Notebook: nanobody substitutions against a DUF493 family protein from Crocinitomicaceae

A lysine sits mid-strand in this target site, with a methionine and an isoleucine two positions to either side. A binder must satisfy its positive charge while covering the greasy surface around it. The target is a DUF493 family protein from Crocinitomicaceae, perhaps one domain of it. The binder is a nanobody. Every structure and every verdict on binding below was computed; none was measured.

Target sequence: MDDRFEKLRELLENLNYPSVYMYKFIVKQDPNKVAEIKKCFNESAEITTKPSKNGNYISVSVKEMMLNSEAIIERYKAVGQIDNVITL

Starting nanobody: QVKLEESGGGLVQAGGSLRLSCAASGRLSSVTLQGWFRQTPGKERELVAAINIRYGITHYADSVKGRFTISRDNAKSTVYLQMNSLKPEDTAVYYCAAFDWDDDDVYWGPGTQVTVSS

Predicted complex (target, then binder):
């Protein structure tokens, strides 16, 4: 099984649903990347950004109410299509 | 709070291999990612490879896929970058990085020079 999300699925199955889930990503200082990430989430998702100390990168935090583990995996897959986004 | 120390850099001929190591120490309980970035003079620091500690998700720059492999020794909080089939364009200062979830910030090592001669 070559599913890169297998370990994540196991961890997510131990959570209670629905619940607020927090994602964090790191991107280069490029506001277009933040906008691309935002499009992967529901309009109501809470998005917070914070520049790194040296200013080269932006930390993007997303909180969204998630109904189940499959929905979380699909969020990671959608963001994973965006070039140069690091998942935390 | 987080200290990073790189080792393993140096001079190597094109086609050769190097293995970089980065040991993390200090308060690590909320570090969720470790990885490697590189920088050449006049350019911005770019991702090379990173590994998410909690989920095992890896990231690679397209320019290194198939040639570089990131791995982690969880007991030692140490990441390794195995660099094979090195090219002159891989010449750079390689920085170890760690992201701390609670601090919402990235910590950097001092960097190690990798030079690939043609």
């Amino acid at each position: 099984m070559d599913d890169r999300f297998e370990k994540l699925r196991e961890l997510l199955e131990n959570l209670n649903y629905p619940s607020v889930y927090m994602y964090k990503f790191i991107v280069k200082q490029d506001p277009n990347k933040v906008a691309e990430i935002k499009k992967c989430f529901n309009e109501s998702a809470e998005i917070t950004t914070k520049p790194s100390k040296n200013g080269n990168y932006i930390s993007v935090s997303v909180k969204e109410m998630m109904l189940n583990s499959e929905a979380i995996i699909e969020r990671y897959k959608a963001v994973g299509q965006i070039d140069n986004v690091i998942t935390l | 709070q987080v200290k990073l120390e790189e080792s393993g850099g140096g001079l190597v001929q094109a086609g050769g291999s190097l293995r970089l190591s980065c040991a993390a120490s200090g308060r690590l309980s909320s570090v969720t990612l470790q990885g490697w970035f590189r920088q050449t003079p006049g350019k911005e620091r770019e991702l090379v490879a990173a590994i998410n500690i909690r989920y095992g998700i890896t990231h690679y720059a397209d320019s290194v896929k198939g040639r570089f492999t990131i791995s982690r020794d969880n007991a030692k909080s140490t990441v390794y970058l195995q660099m094979n089939s090195l090219k002159p364009e891989d010449t750079a200062v390689y920085y170890c990085a760690a992201f701390d979830w609670d601090d919402d910030d990235v910590y950097w090592g001092p960097g190690t020079q990798v030079t690939v001669s043609s």

Residues are numbered sequentially along each chain. The lysine is the target's Lys24, between Met22 and Ile26. In the starting model, the binder's Asp104 (CDR3) formed a salt bridge with it, and Trp101 (CDR3) packed against it, Met22 and Leu88. The target's C-terminal loop, Ile86 to Leu88, lay against Leu33 (CDR1) and CDR2. Each round altered the working design, which was replaced only by a variant predicted to bind better.

1. Round 1 tested p.Asn52Val in CDR2. Asn52 had used its side chain to hydrogen-bond the backbone of the target's Thr87. Set against the working design, the variant was predicted to be superior in binding, and it was carried forward. Val52 packed on the target's Leu88 instead, while some contacts nearby were lost. A nonpolar side chain probably suited that leucine better than an amide did.

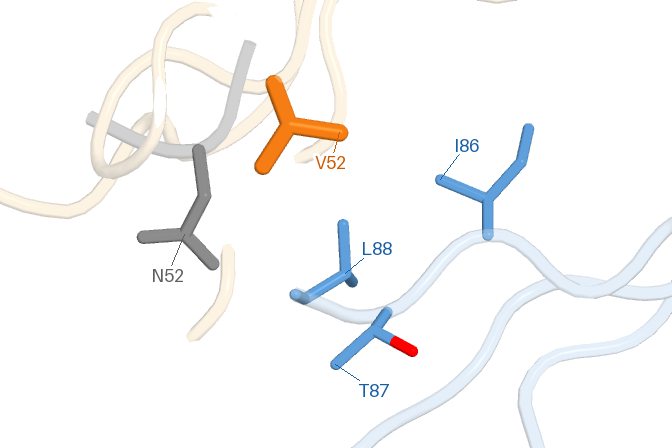
Close-up of p.Asn52Val near the target's Ile86, Thr87 and Leu88, with the old side chain in gray, the new one in orange and target residues in blue. Each close-up shows one of several predicted models, with close polar atoms joined by dashes; the discussion ignores those that don't recur across predictions.

2. Round 2 tested p.Arg54Thr, also in CDR2. Arg54 had made only light contact with the target's Tyr21, Tyr76 and Leu88. With the substitution applied, binding to the target was expected to weaken, and the working design stayed. Thr54 held no steady contact, probably because it is much shorter than arginine.

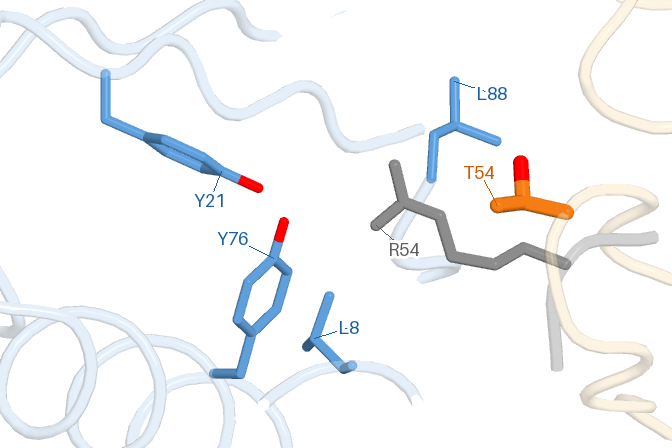
Close-up of p.Arg54Thr near the target's Leu8, Tyr21, Tyr76 and Leu88.

3. Round 3 tested p.Trp101Arg in CDR3, where the tryptophan packed on the target's Met22, Lys24 and Leu88. The altered binder was predicted to bind the target far less readily, and it was set aside. The model did not place the variant reliably, so no new contacts could be read. Arginine gives up the broad aromatic surface and brings a positive charge towards Lys24, a likely reason for the loss.

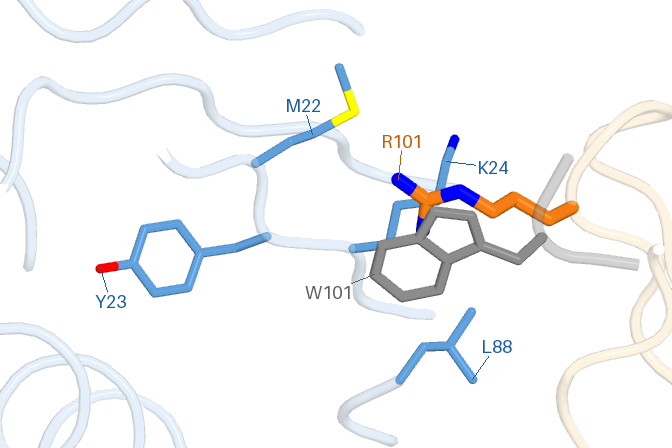
Close-up of p.Trp101Arg near the target's Met22, Tyr23, Lys24 and Leu88.

4. Round 4 combined p.Val52Thr + p.Arg54Ala + p.Trp101Arg. Val52 had packed on the target's Leu88, Arg54 had made its light contacts, and Trp101 had covered Met22, Lys24 and Leu88. There was reason, from the model, to expect far weaker binding, and the working design stayed. Again the placement was unreliable. The arginine at 101 had fared as badly alone, but the shares of the other two could not be separated.

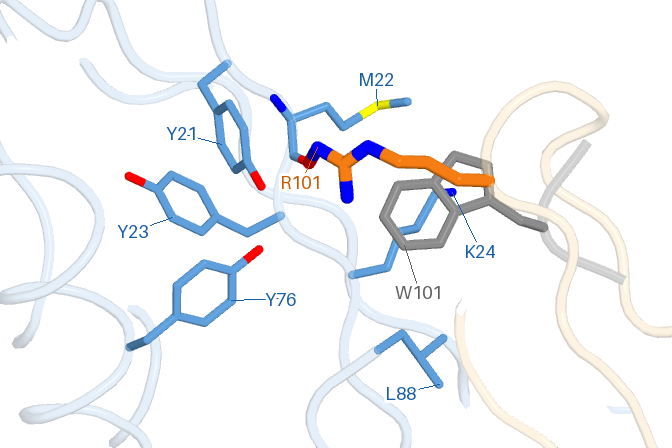
Close-up of p.Trp101Arg, from the triple variant, near the target's Tyr21, Met22, Tyr23, Lys24, Tyr76 and Leu88.

5. Round 5 combined p.Val52Ile + p.Tyr55Thr + p.Asp105Tyr. Val52 packed on the target's Leu88, Tyr55 (CDR2) on Thr87 and Leu88, and Asp105 (CDR3) on Lys53, with a salt bridge to Lys50. Binding was expected to fall far below that of the working design, which was kept. No dependable interface was modelled. Losing an acidic side chain beside two lysines may have hurt, but the three changes were never separated.

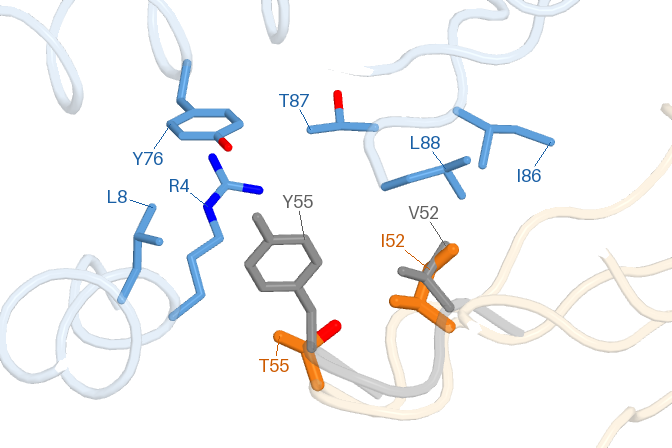
Close-up of p.Tyr55Thr and p.Val52Ile, the variant laid onto the earlier design's pose, near the target's Arg4, Leu8, Tyr76, Ile86, Thr87 and Leu88.

6. Round 6 tested p.Val52Ser, replacing the valine that packed on the target's Leu88. Of the two, the working design was the better predicted binder, by a wide margin. Ser52 made only slight contact with Thr87 and Leu88, although Tyr55 and Ile57 gained packing on Leu11 and Phe5. Serine is small and polar, and probably offered Leu88 too little nonpolar surface.

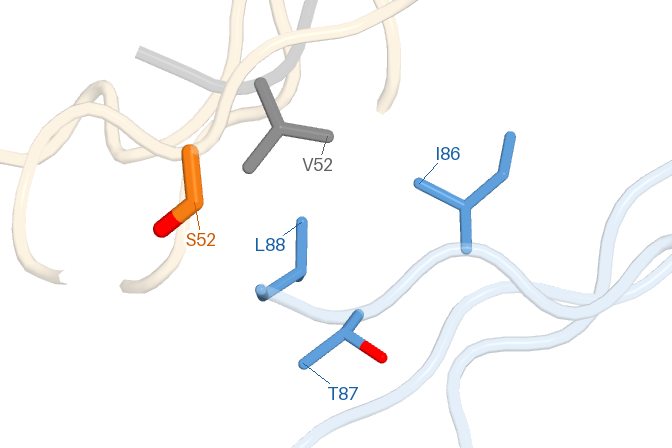
Close-up of p.Val52Ser near the target's Ile86, Thr87 and Leu88.

7. Round 7 combined p.Leu33Val + p.Trp101Arg + p.Asp105Pro. Leu33 packed on the target's Leu88, Trp101 on Met22, Lys24 and Leu88, and Asp105 on Lys53 while pairing with Lys50. Against the working design, the variant was predicted to be far inferior, and it was dropped. Its pose could not be trusted. Proline removes the acidic group that faced Lys50, but no single change could be blamed.

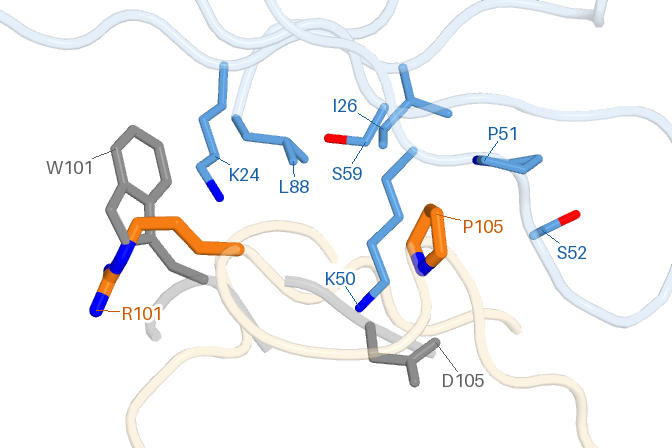
Close-up of p.Trp101Arg and p.Asp105Pro near the target's Lys24, Ile26, Lys50, Pro51, Ser52, Ser59 and Leu88.

8. Round 8 tested p.Arg54Lys, at the arginine lightly touching the target's Tyr21, Tyr76 and Leu88. With lysine there, binding was expected to weaken greatly, so the arginine stayed. Lys54 lightly touched Lys7, Leu11 and Tyr21. Nearness to a like charge on Lys7 may have counted against it, but such slight contacts do not explain so large a drop.

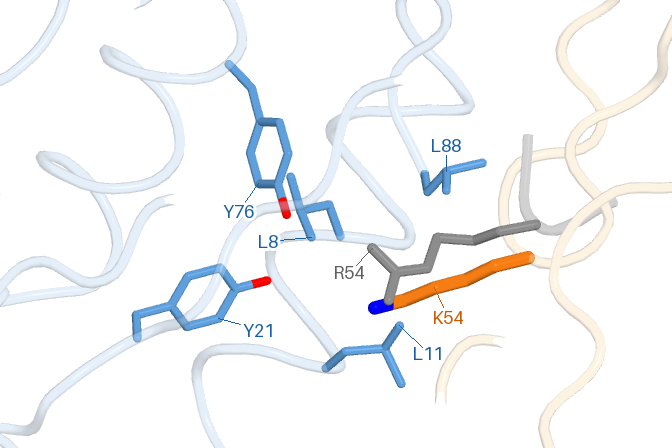
Close-up of p.Arg54Lys near the target's Leu8, Leu11, Tyr21, Tyr76 and Leu88.

9. Round 9 tested p.Tyr55Trp, where the tyrosine packed on the target's Thr87 and Leu88. The new binder was predicted to bind the target more readily and became the working design. Trp55 packed on Arg4, Phe5, Leu8 and Tyr76, and its side chain hydrogen-bonded the backbone of Thr87. Arg54 also gained a hydrogen bond to Tyr76. The larger aromatic surface was the likely advantage.

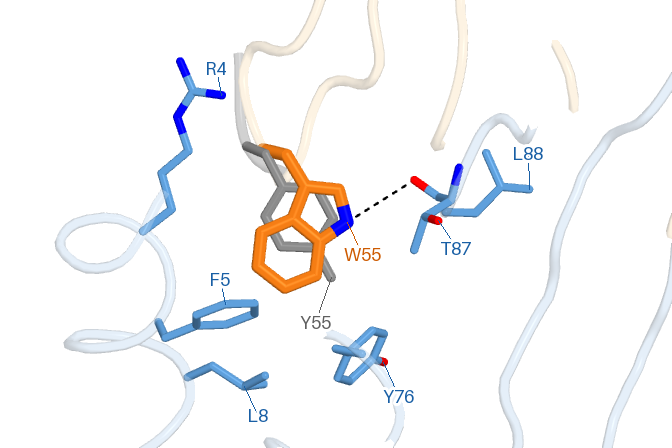
Close-up of p.Tyr55Trp near the target's Arg4, Phe5, Leu8, Tyr76, Thr87 and Leu88.

10. Round 10 tested p.Arg54Ala, now that Arg54 hydrogen-bonded the target's Tyr76. The model gave reason to expect far weaker binding, and the arginine was kept. Ala54 came only lightly near Lys7 and Leu11, and Val52 lost its packing on Leu88. Alanine's side chain cannot hydrogen-bond, which probably accounts for part of the loss.

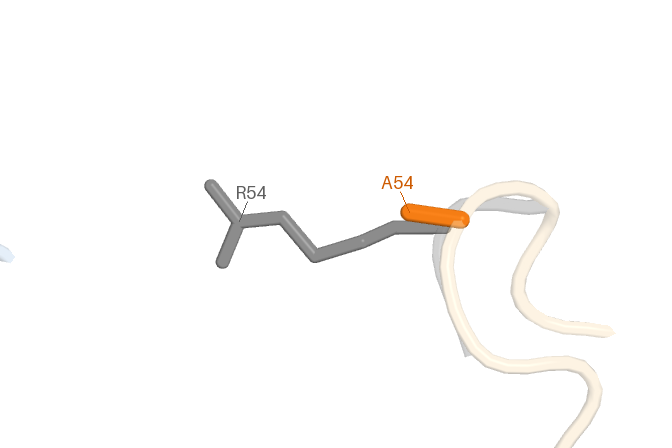
Close-up of p.Arg54Ala, the old binder laid onto the new pose, with no target residue close enough to be drawn.

11. Round 11 tested p.Thr32Leu in CDR1, where the threonine only grazed the target's Leu88. Binding was expected to drop far below that of the working design, which stood. The variant's pose was unreliable, and the slight contact made by Thr32 does not explain the size of the effect.

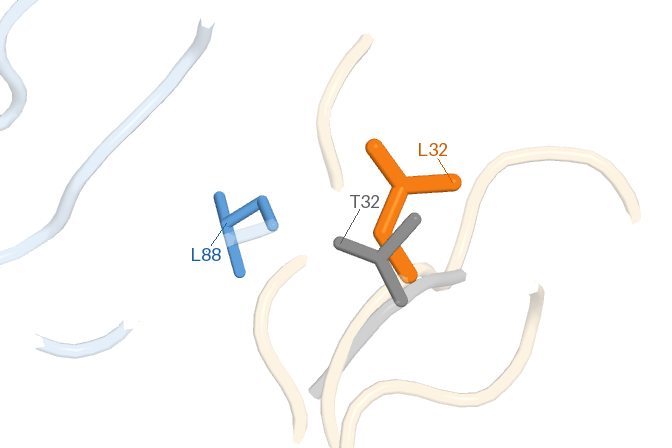
Close-up of p.Thr32Leu near the target's Leu88.

12. Round 12 combined p.Ile57Pro + p.Trp101Tyr + p.Asp104Leu. Ile57 packed on the target's Arg4, and Trp101 on Met22, Tyr23, Lys24 and Leu88. Asp104 held its salt bridge with Lys24, hydrogen-bonded Ser59 and packed on Lys50. Of the two, the working design was the better predicted binder. The pose shifted: Tyr101 still packed on Lys24 and Leu88 and hydrogen-bonded Ser61, but Leu104 could not pair with Lys24. That lost charge is a plausible cause, though not an isolated one.

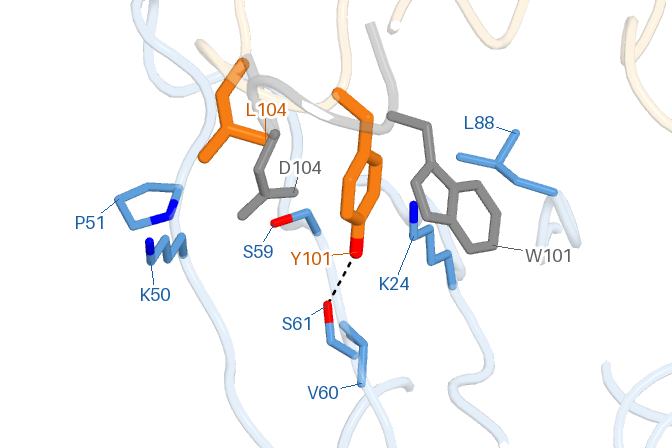
Close-up of p.Trp101Tyr and p.Asp104Leu near the target's Lys24, Lys50, Pro51, Ser59, Val60, Ser61 and Leu88.

13. Round 13 tested p.Phe99Met in CDR3, where the phenylalanine packed on the target's Ile26, Ser59 and Leu88. Beside the working design, the variant was predicted to be far inferior, and it was not adopted. Met99 kept Ile26 and Leu88 but lost Ser59. Losing the aromatic ring may matter, though the contacts changed too little to explain the whole fall.

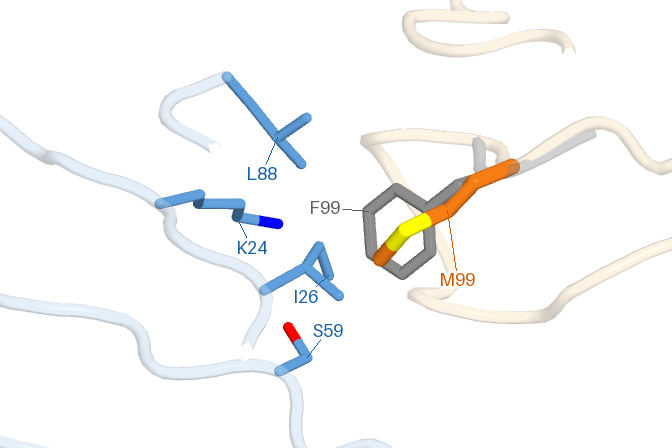
Close-up of p.Phe99Met near the target's Lys24, Ile26, Ser59 and Leu88.

14. Round 14 tested p.Leu33Tyr in CDR1, where the leucine packed on the target's Ile86 and Leu88. Binding was expected to weaken greatly, and Leu33 was retained. Tyr33 packed on the same two residues, so the contacts do not explain the result. Tyrosine's greater bulk and polarity may have suited this greasy spot poorly.

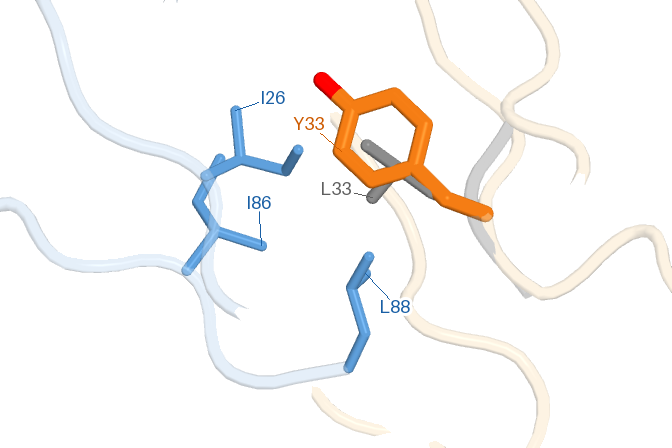
Close-up of p.Leu33Tyr near the target's Ile26, Ile86 and Leu88.

15. Round 15 combined p.Val31Ile + p.Ile57Gly + p.Val106Phe, in CDR1, CDR2 and CDR3. Val31 and Val106 had no steady contact with the target, while Ile57 packed on Arg4. The binder was now predicted to bind the target more readily, and all three changes were carried forward. Phe106 packed on Ile26, Arg54 added packing on Leu11, and neither Ile31 nor Gly57 held steady contact. New aromatic surface on Ile26 probably helped, but the changes were not tested apart.

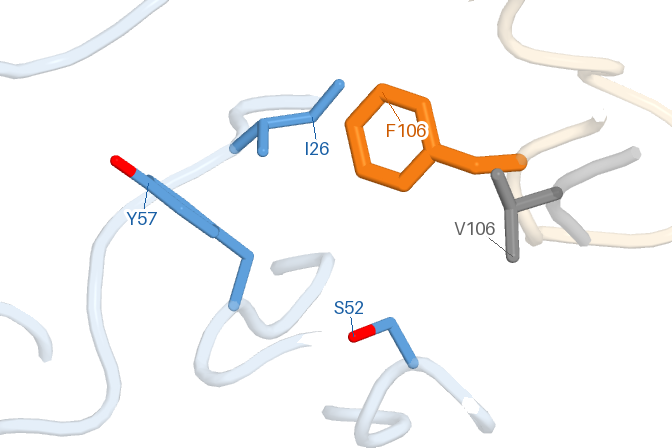
Close-up of p.Val106Phe near the target's Ile26, Ser52 and Tyr57.

16. Round 16 tested p.Asp105Glu. Asp105 packed on the target's Ser52 and Lys53, and its side chain hydrogen-bonded the backbone of Lys53. The model gave reason to expect binding neither stronger nor weaker, and the aspartate stayed. Glu105 kept both contacts with Lys53 but not the one with Ser52. Its matching negative charge probably explains the near-equivalence.

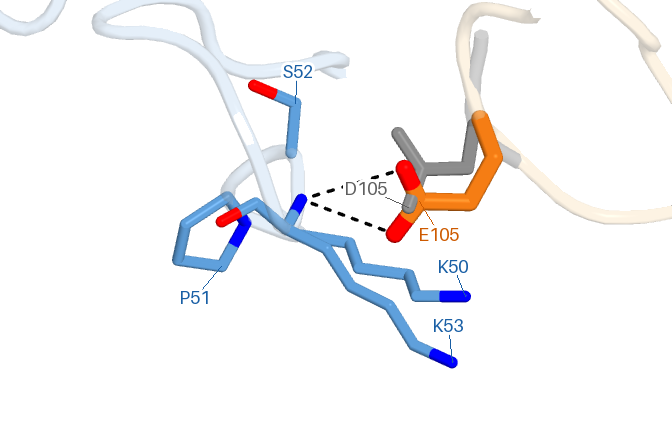
Close-up of p.Asp105Glu near the target's Lys50, Pro51, Ser52 and Lys53.

17. Round 17 combined p.Thr32Ala + p.Leu33Tyr + p.Arg54Gln. Thr32 grazed the target's Leu88, and Leu33 packed on Ile86 and Leu88. Arg54 packed on Leu11 and hydrogen-bonded Tyr21, Tyr76 and the backbone of Leu88. Binding was expected to decrease greatly relative to the working design, which was kept. Gln54 retained only Leu11, so the lost hydrogen bonds may have contributed. Tyr33 had also fared badly alone, in round 14.

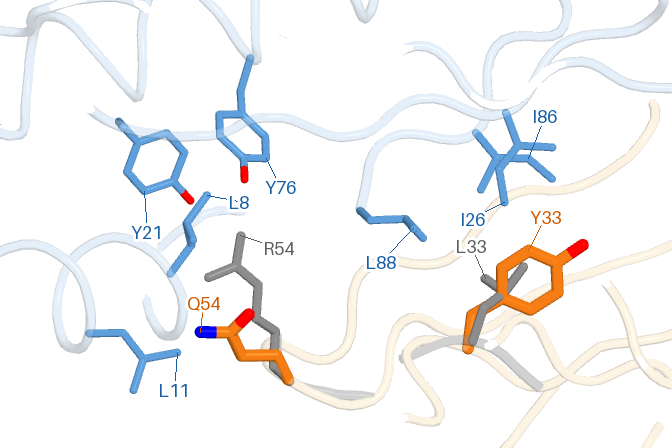
Close-up of p.Arg54Gln and p.Leu33Tyr near the target's Leu8, Leu11, Tyr21, Ile26, Tyr76, Ile86 and Leu88.

18. Round 18 tested p.Thr58Gln at the edge of CDR2, where the threonine lightly touched the target's Arg4. Of the two, neither was predicted to be the better binder, and the working design stood. Gln58 made no steady contact. The position probably contributes little.

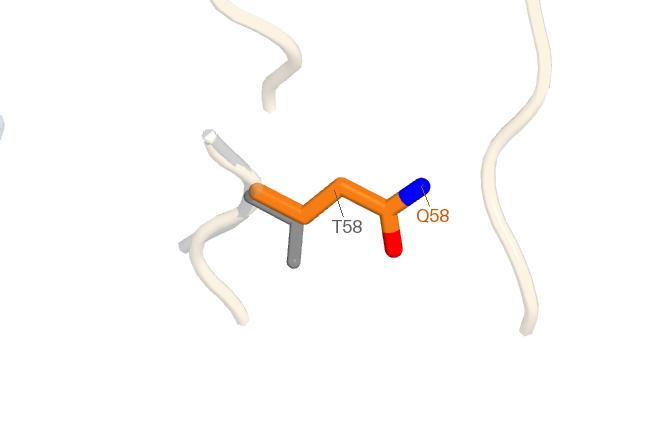
Close-up of p.Thr58Gln, with no target residue close enough to be drawn.

The best predicted binder was the working design set in round 15, expected to bind far better than the starting nanobody: QVKLEESGGGLVQAGGSLRLSCAASGRLSSITLQGWFRQTPGKERELVAAIVIRWGGTHYADSVKGRFTISRDNAKSTVYLQMNSLKPEDTAVYYCAAFDWDDDDFYWGPGTQVTVSS

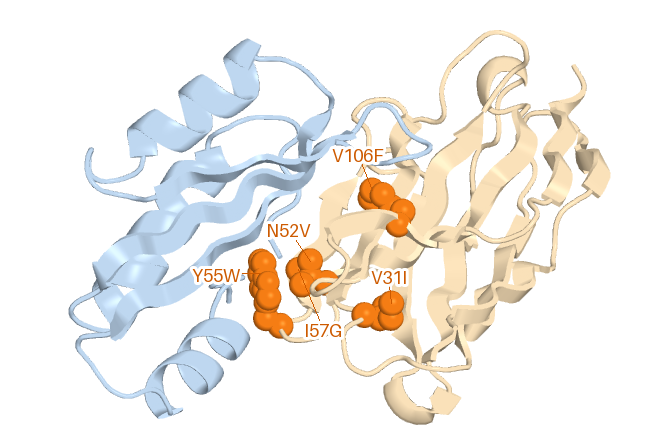
The whole final complex, with the target in pale blue, the binder in pale orange and the side chains that differ from the start as orange spheres.

It carries p.Val31Ile + p.Asn52Val + p.Tyr55Trp + p.Ile57Gly + p.Val106Phe.

For this target, the predictions favor nonpolar and aromatic side chains over the surface formed by Met22, Ile26, Ile86 and Leu88, with acidic groups placed for its lysines. At binder position 52, valine was preferred to asparagine and serine; isoleucine and threonine were tried only in combinations. Position 55 favored tryptophan over tyrosine, and position 99 phenylalanine over methionine. Leucine was preferred to tyrosine at 33. Position 101 appears to need a large aromatic: arginine was heavily disfavored, while tyrosine was tried only alongside other changes.

Position 54 favored arginine over threonine, lysine and alanine, so positive charge alone was not enough. Acidic residues suit 104, facing Lys24, and 105, near Lys50 and Lys53, where aspartate and glutamate were predicted to be equivalent. The evidence for 104 comes from a combination. Phenylalanine at 106 looks useful, with the same reservation. Position 58 seems tolerant, whereas leucine at 32 is best avoided even though the contacts do not show why.